# Design review: a minibinder for an Actinomycetes peptidoglycan-binding protein

The target was a peptidoglycan-binding protein from Actinomycetes, possibly a single domain of it.

Target sequence: MEVVGAHRQHGGHRRPPVREDSRTMRNRTRLLTTAASAAMLITTLGGVSLSPAHAATPTCTEAVRKFASSGDRMFIPVQYSTLSDHCVMRRGNKNNAVRYLQEVLRDVYDYNIAVDGDFGPATERALISQQRAFGIKADGIYGPQTRDSICWPIYDGGGTMGCWWYRD

Starting binder sequence: MSKDFIESFRKDAKSEKLKKLADELEELVDKGESNLKLGRAFMMVASKLTPEEREENRRLHKEFIEVMKASA

Modelled complex:
């Protein structure tokens, strides 16, 4: 399992440091293990907001190595404790997944923002702008819909070979 | 090398949007832009394509990636 962190350089065109890959994918994925576990009986899904027992989507905290649908290596934000790629990042989050999102916004999409791992107002504005360009909900919150719209850098052992979808 | 790929792509493209993508790719290459921006161009056009055009776009994007790997 590879984890991308605040190592290496800031602001380079470097690929993130490597750490783990996930084998625990997903599949029993829906094994919800939350701190508020007494509320695991939630049966709702859509739509409207629900009780506090509704499991909130966790914050992405690291970016880890995954395979693109092309078969090439890439890094994707996850909640590290579960390796779930069903996670969010928003204003106020401060972690290595935010840092990687900032690198992608700067290097793939040309936003002039700091790559500091701190999801501040400039990162939020850049994300809103890019969500509008994608034609998706432009709320300044990274989540699975934004993940699936981003062209994620793909790598081989020597450098970046372009970018590709995580999922089509 | 990239120019040869783009010219072959332009000749084979069946839609005007894909021919315009070829023009954009050539411009990016002429400016020395990164491989990331070339990949971005393929994806940004995809939302404007019909399903058949998207399949061709995806195939050409994959060929671009393979050309970059062979140049590494």
């Amino acid at each position: 399992m590879e984890v991308v962190g605040a190592h290496r350089q800031h602001g380079g065109h470097r690929r993130p440091p490597v750490r783990e890959d996930s084998r625990t994918m997903r599949n029993r994925t829906r094994l919800l293990t939350t701190a508020a576990s007494a509320a695991m009986l939630i049966t709702t899904l859509g739509g409207v907001s629900l009780s506090p027992a509704h499991a909130a989507t966790p914050t992405c905290t690291e970016a880890v190595r995954k395979f693109a649908s092309s078969g090439d290596r890439m890094f994707i934000p996850v909640q590290y404790s579960t390796l779930s790629d069903h996670c969010v990042m928003r204003r106020g989050n401060k972690n290595n997944a935010v840092r990687y999102l900032q690198e992608v916004l700067r290097d793939v999409y040309d936003y002039n923002i700091a790559v500091d791992g701190d999801f501040g107002p400039a990162t939020e504005r850049a994300l809103i702008s890019q969500q509008r360009a994608f034609g998706i909900k432009a709320d300044g919150i990274y989540g699975p819909q934004t993940r699936d719209s981003i062209c994620w850098p793909i790598y081989d052992g020597g450098g970046t070979m372009g970018c590709w979808w995580y999922r089509d | 090398m990239s120019k040869d790929f783009i010219e072959s792509f332009r000749k084979d493209a069946k839609s005007e949007k894909l021919k315009k993508l070829a023009d954009e790719l050539e411009e990016l290459v002429d400016k020395g832009e990164s491989n990331l921006k070339l990949g971005r161009a393929f994806m940004m056009v995809a939302s404007k394509l019909t399903p058949e055009e998207r399949e061709e776009n995806r195939r050409l994007h994959k060929e671009f990636i393979e050309v970059m790997k062979a140049s590494a």

Every structure here was computed, as was every verdict on whether an edit strengthened, weakened or maintained binding; nothing was measured.

## Design 1: A46L and F64L

Together, the binder edits A46L and F64L were predicted to impair binding severely. In the starting design, which served as the first reference, A46 on helix 3 grazed the target's W165, and F64 on helix 4 grazed the target's M161. The variant could not be placed reliably on the target. A larger side chain at 46 may have crowded the tryptophan, or losing the ring at 64 may have loosened the binder's own packing, but the two effects could not be separated. Neither edit was kept.

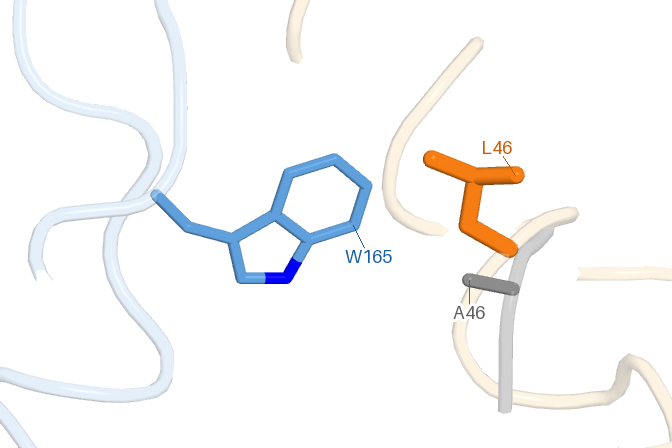
A46L is shown near the target's W165, with the variant laid onto the earlier pose, the old side chain in gray, the new one in orange and target residues in blue. Dashes in these pictures mark polar contacts in a single prediction; a bond that most other predictions lack is treated as absent in the text.

## Design 2: L36F

With L36F, predicted affinity fell sharply. L36, on binder helix 3, had nestled against the target's D107, V108, P153, T160 and G162, bridging a helix and neighboring strands. With phenylalanine there, no convincing complex emerged. Both side chains are hydrophobic, so the likely problem was shape: a flat, rigid ring may not fit where a branched leucine did. The starting design remained the reference.

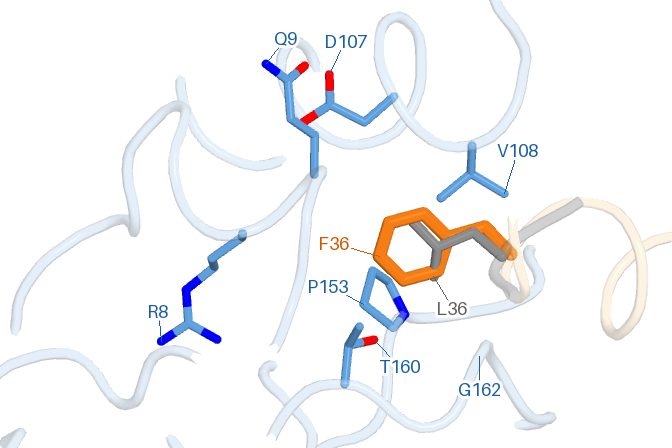
L36F is shown among target residues including D107, V108, P153, T160 and G162.

## Design 3: R58K and E63A

The modelled interaction got weaker with R58K and E63A, both on binder helix 4. R58 had lain against the target's W164 and formed a salt bridge with its D168. Lysine kept the tryptophan contact but lost the bridge, perhaps because it is shorter and offers fewer hydrogen-bonding geometries than arginine. Position 63 had no consistent target contact in either form.

Elsewhere, the binder's H61 gained contact with the target's W165, while L36 lost the target's D107, V108 and G162. The missing salt bridge was a plausible cause of the decline, though neither edit was tested alone. Both were discarded.

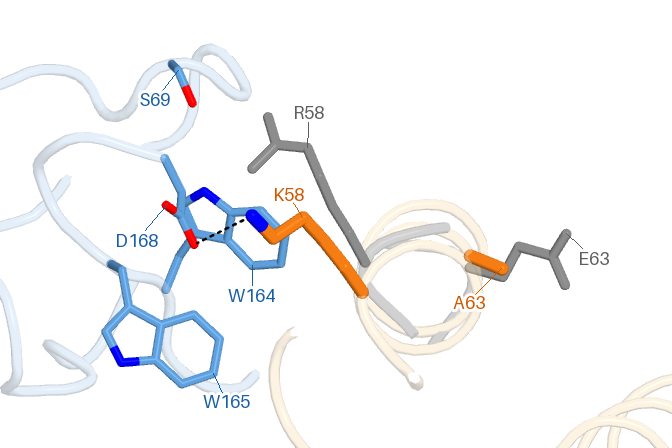
R58K and E63A are shown with the target's S69, W164, W165 and D168.

## Design 4: N57A

N57A was expected to enhance affinity. Neither residue at this helix 4 position held a lasting contact with the target, yet the binder settled into a different pose. Its F42 and A46 came to rest on the target's W164, and A46 also on W165. In exchange, the binder's L36, K37 and M43 gave up close contact with the target's G162, D110 and I150, respectively.

Alanine favors helices more than asparagine does, so the edit may have steadied helix 4 and indirectly improved the fit against the two tryptophans. This design became the reference.

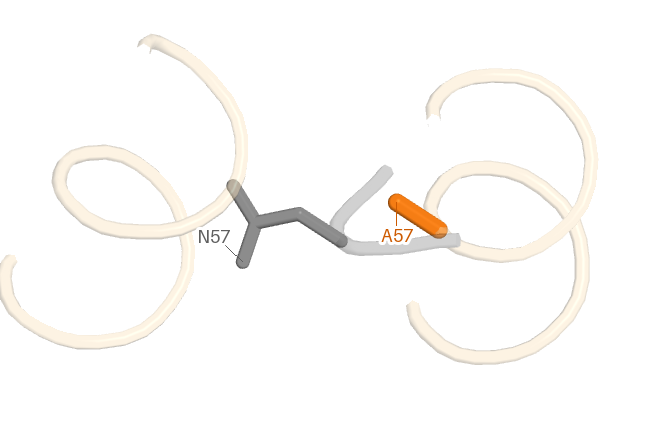
N57A is shown with no target residue near enough to draw.

## Design 5: S2N and M44E

Predicted affinity rose when S2N and M44E were added. Position 2 lay at the start of binder helix 1, and position 44 on helix 3. M44 had touched the target's A133 and F134 in the starting design, but no longer did so consistently in the reference, and neither new side chain engaged the target.

The only contact gained was a hydrogen bond from the binder's H61 to the backbone of the target's C163, which the starting design had also made. Glutamate may have suited an exposed position better than methionine, but the credit could not be assigned to either edit. Both joined N57A in the new reference.

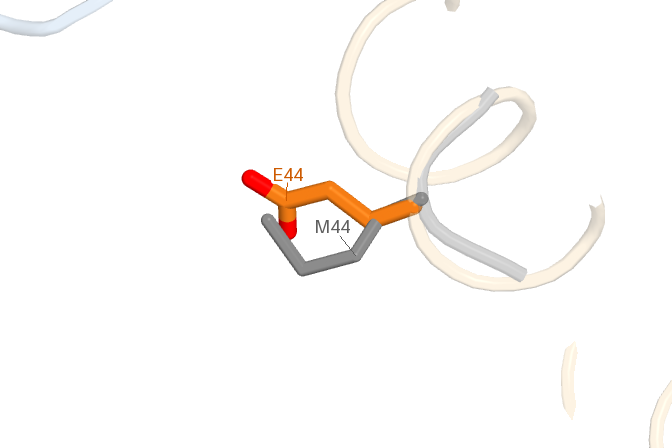
M44E is shown, with the target too distant for any of its residues to appear.

## Design 6: E33K

The charge reversal E33K was predicted to be tolerated, leaving binding about the same. Position 33 sat in the binder loop before helix 3, and neither glutamate nor lysine made a stable contact with the target. Its charge appeared to matter little. The edit was not carried forward.

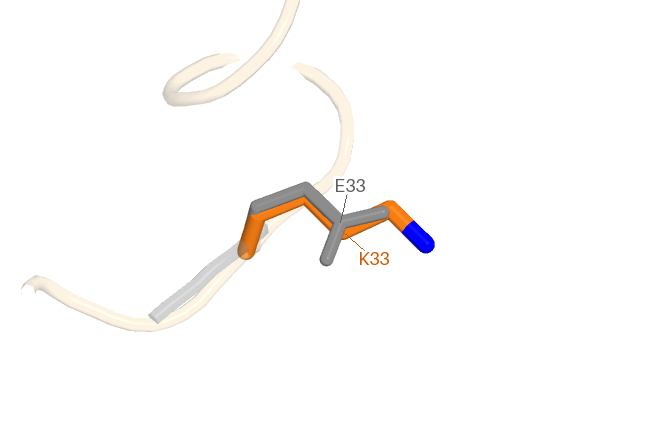
E33K is shown without target residues, none being close enough.

## Design 7: G39M and M43A

The pair G39M and M43A, on binder helix 3, was predicted to be highly damaging. G39 had only brushed the target's C151, G162 and C163, while M43 had lain against C151, W164 and W165. In the variant's altered pose, M39 pressed on the target's V108, G162 and C163, and A43 met Y109 in place of methionine's former partners.

The binder's R40 gained hydrogen bonds to the backbone of the target's R106 and D107, plus closer contact with D110. However, the binder's N35 lost its hydrogen bond to the backbone of target T160, and L36 left the target's V108 and P153. Adding bulk where the helix ran close to the target while removing it beside the tryptophans probably unseated the helix, though each edit's share was unknown. Both were dropped.

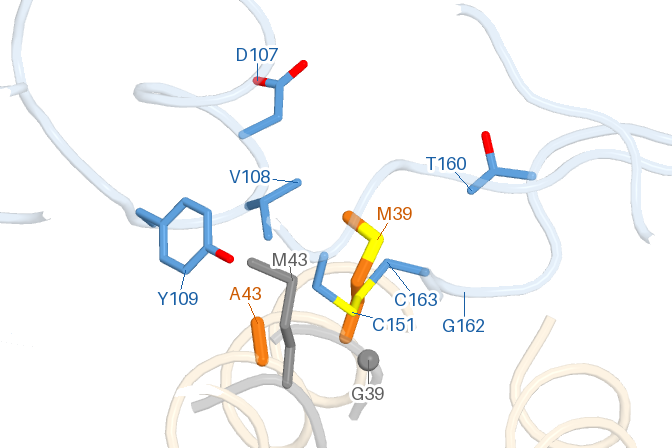
G39M and M43A are shown with the old binder laid onto the new pose, near target residues including V108, Y109, C151, G162 and C163.

## Design 8: L36Y

L36Y was expected to reduce affinity greatly. In the reference, the binder's L36 rested on the target's D107, V108 and P153; with tyrosine, the prediction found no dependable arrangement of the two proteins. The added hydroxyl offered no rescue over phenylalanine, which suggested that this site did not suit an aromatic ring. Leucine stayed.

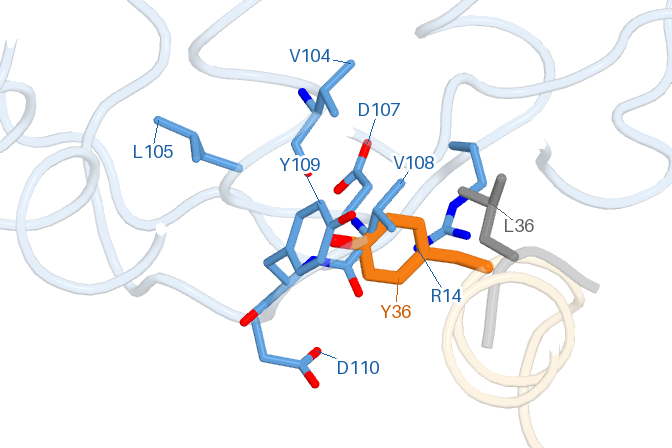
L36Y is shown with the variant laid onto the earlier pose, near target residues including D107, V108, Y109 and D110.

## Design 9: H61W and K69Q

Combining H61W and K69Q on binder helix 4 made the modelled interaction much weaker. H61 had hydrogen-bonded to the backbone of the target's C163 and leaned on W164. Tryptophan lost both contacts and bonded to the backbone of target M161 instead. K69 had lain along the target's D156 and M161, whereas glutamine only skimmed D156 and the stretch from G158 to M161.

The losses spread to the binder's N35 hydrogen bond with target T160, its R58 salt bridge with D168 and its M68 contact with M161. A bulkier ring at 61 may have displaced the helix, and a shorter, neutral residue at 69 may have held the target less well. Neither was isolated, and neither was retained.

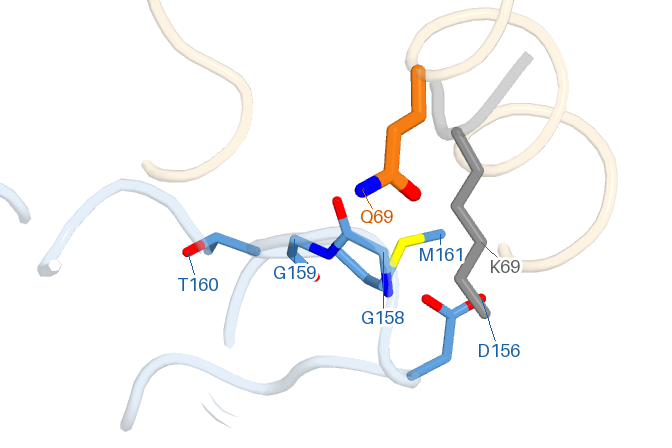
K69Q is shown with the old binder laid onto the new pose, beside the target's D156, G158, G159, T160 and M161.

## Design 10: R40I

Predicted affinity fell steeply with R40I. From binder helix 3, R40 had done several jobs: its long side chain lay on the target's V108 and Y109, it hydrogen-bonded to the V108 backbone, and it formed a salt bridge with D110. Isoleucine preserved only the nonpolar contact with V108.

The binder also lost the N35 hydrogen bond to target T160, and its A46 and S47 parted from the target's W164 and W165, respectively. Arginine's combination of reach, charge and hydrogen bonding apparently helped seat the whole helix. The reference was unchanged.

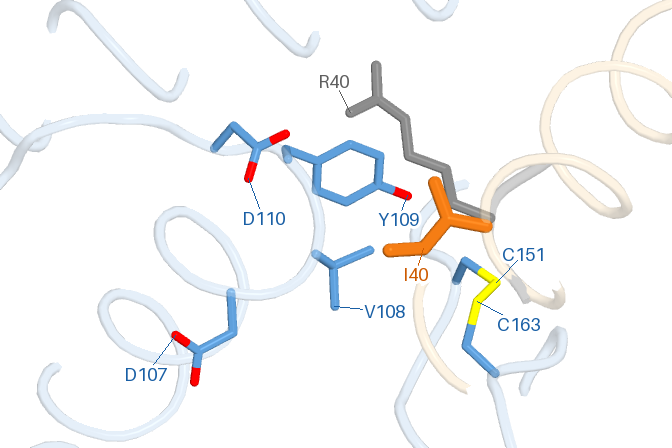
R40I is shown with target residues including V108, Y109 and D110.

## Design 11: S34T and M43Y

S34T with M43Y was predicted to impair binding. Binder position 34, in the loop before helix 3, had no persistent target contact with either side chain. Y43 kept methionine's contacts with the target's C151, W164 and W165, and added hydrogen bonds to W165 and the backbone of S149. The binder's K69 also gained a salt bridge with the target's D72.

Against these gains, the binder's H61 lost its hydrogen bond to target C163. The stiff ring may have nudged the interface out of register, although threonine could also have disturbed the loop. The extra polar contacts did not yield a better prediction, and the pair was set aside.

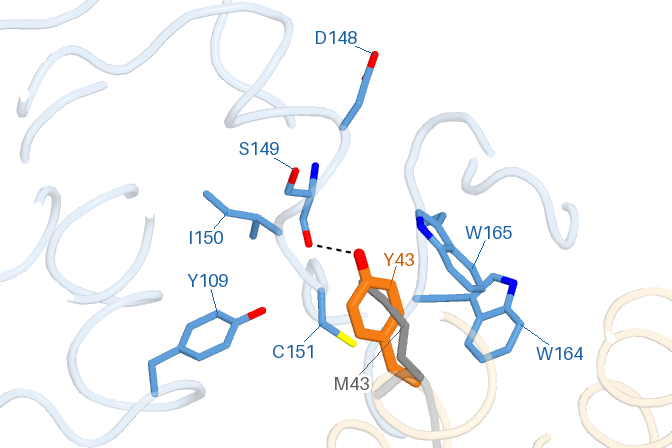
M43Y is shown with target residues including S149, C151, W164 and W165.

## Design 12: F42L

F42L was expected to cost a great deal of affinity. Both phenylalanine and leucine at this helix 3 position touched the target's W164, so the contacts alone did not explain the drop. An aromatic face may have matched the tryptophan better, or supported the binder's fold in a way leucine could not. F42 was kept.

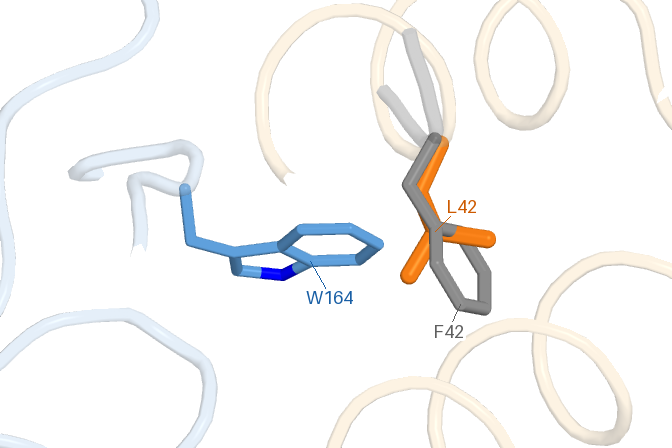
F42L is shown beside the target's W164.

## Design 13: L36A

Trimming the binder's leucine with L36A was predicted to be severely damaging. L36 had reached the target's D107, V108 and P153, and the alanine variant gave no trustworthy bound structure. A methyl group probably left that space unfilled. Taken with the phenylalanine and tyrosine results, this pointed to a site that needed a hydrophobic side chain of about leucine's size and shape. The edit was rejected.

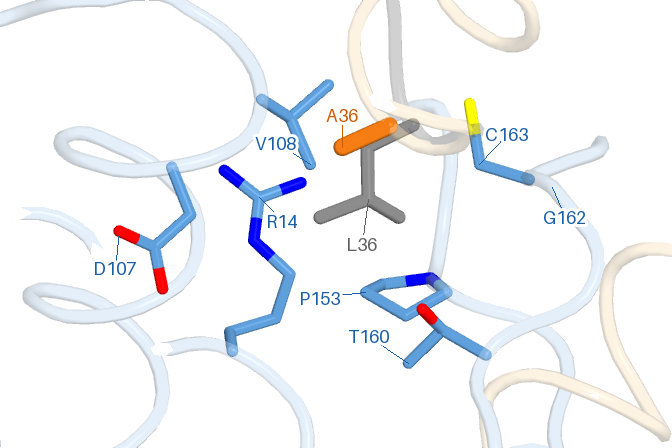
L36A is shown with the variant laid onto the earlier pose, near target residues including D107, V108 and P153.

## Design 14: S34L

With S34L, the modelled interaction became far weaker. The binder's S34 had made no regular contact with the target, yet the leucine variant could not be docked with any certainty, so lost contacts at this position offered no explanation. A small polar residue just before a helix often caps it, and serine may have positioned the adjacent N35 and L36 in this way. That would also be compatible with the milder decline in the design carrying threonine. Serine was retained.

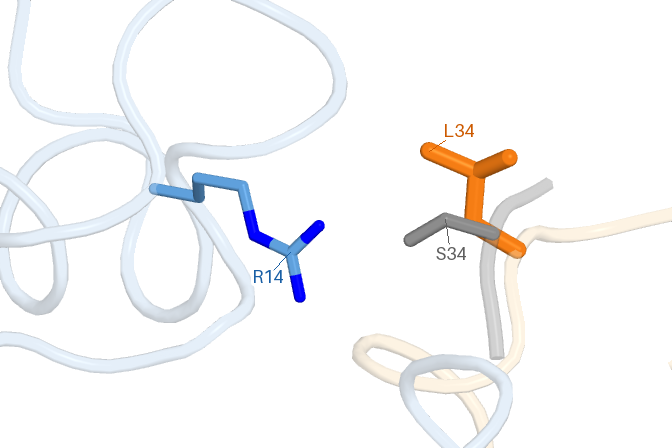
S34L is shown with the target's R14.

## Design 15: F9M

F9M was predicted to improve binding. Position 9, on binder helix 1, had no sustained contact with the target before or after the edit, and no contact changes elsewhere accounted for the gain. The more flexible methionine may have let the binder's helices fit together more favorably. F9M joined S2N, M44E and N57A in the new reference.

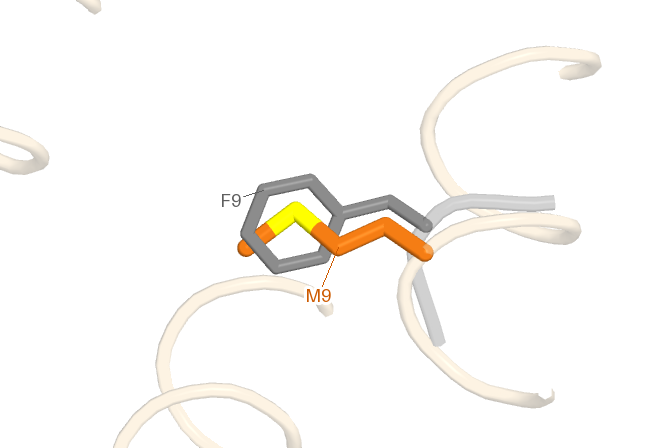
F9M is shown with no target residue within drawing range.

## Design 16: G39F

G39F was expected to reduce affinity drastically. Where the binder's glycine had lightly met the target's C151, G162 and C163, phenylalanine lay against M161, G162 and C163, and the binder's K69 gained a salt bridge with target D72. But N35 lost its hydrogen bond to the target's T160, and L36 lost the target's D107 and P153.

The design carrying G39M had suffered similar losses at N35 and L36. Glycine's value probably lay in having no side chain, which let helix 3 approach the target strand closely. The edit was not adopted.

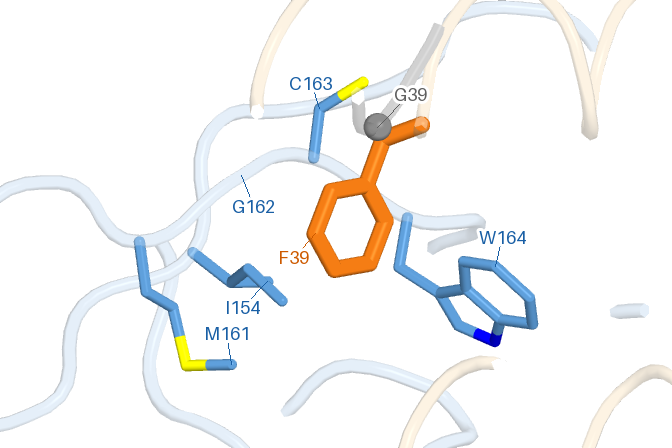
G39F is shown against the target's I154, M161, G162, C163 and W164.

## Design 17: M43F

Predicted affinity fell with M43F. Phenylalanine touched the same target residues as methionine had: I150, C151, W164 and W165. Farther along the binder, however, H61 lost its hydrogen bond to the backbone of target C163, and A72 lost contact with target M161.

The same hydrogen bond had disappeared in the design carrying M43Y. This suggested that a rigid ring could occupy the site only at some cost to the placement of helix 4, while methionine was long enough to fill it and flexible enough to adapt. M43 stayed.

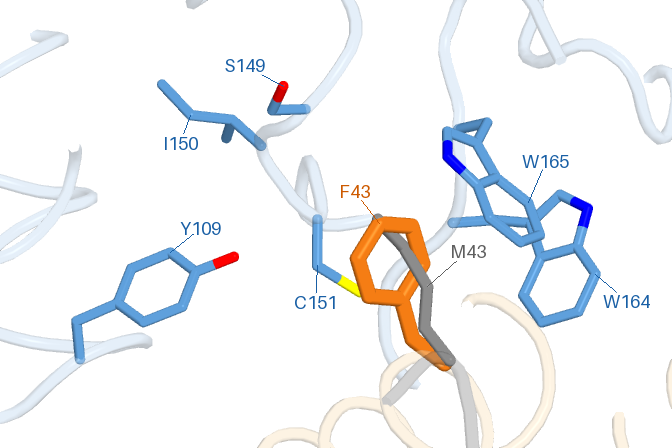
M43F is shown with target residues including I150, C151, W164 and W165.

## Design 18: F42E and R58M

Making F42E and R58M together was predicted to impair binding heavily. The binder's F42 had rested on the target's W164, and R58 had lain against D168 and formed a salt bridge with it. No credible complex was obtained for the variant. Glutamate put a charge where an aromatic ring had been, and methionine could not form the bridge. Both explanations fitted the earlier designs at these positions, but either edit could have dominated. Neither was kept.

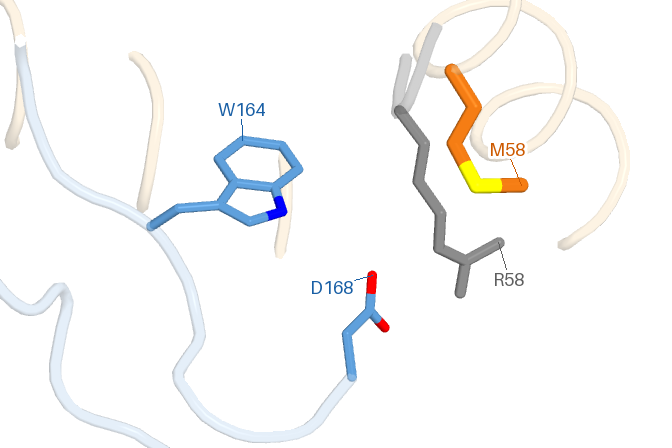
R58M is shown near the target's W164 and D168, with the variant laid onto the earlier pose.

## The final design

Design 15 was the best overall, carrying S2N, F9M, M44E and N57A. Its predicted binding was far better than that of the starting design, and its interface was modelled with confidence. None of the four edited residues made a steady contact with the target, so the gains were presumably indirect.

Final binder sequence: MNKDFIESMRKDAKSEKLKKLADELEELVDKGESNLKLGRAFMEVASKLTPEEREEARRLHKEFIEVMKASA

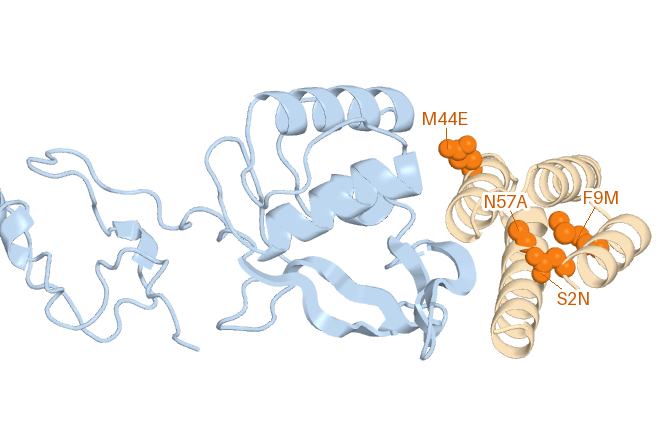
The whole final complex is shown with the target in pale blue, the binder in pale orange and the side chains that differ from the start as orange spheres.

## What the predictions favor against this target

The predictions favored an interface carried by binder helices 3 and 4. On helix 3, they preferred leucine at 36 against the target's D107, V108, P153 and T160, glycine at 39 for close approach, and arginine at 40 to span the target's V108, Y109 and D110. The target's W164 was best served by phenylalanine at 42, and its I150, C151, W164 and W165 by a flexible methionine at 43. The binder's N35 added a hydrogen bond to the target's T160 backbone, K37 a salt bridge to D110, and the small A46 and S47 contacts at the tryptophans.

On helix 4, the favored design used R54 and R58 to pair with the target's D168, and H61 to bond to the C163 backbone while touching W164. The binder's I65, M68, K69 and terminal A72 gathered around the target's M161. The evidence for individual side chains was weaker here, since positions 58, 61 and 69 were edited only in pairs and the others not at all.

The predictions argued against aromatic or very small residues at binder position 36, bulk at 39, loss of arginine at 40 or of the ring at 42, rings at 43, and leucine at 34. New contacts did not compensate in designs that lost the backbone hydrogen bonds made by N35 or H61. Predicted gains came from leaving the contacting residues intact and adjusting the binder around them.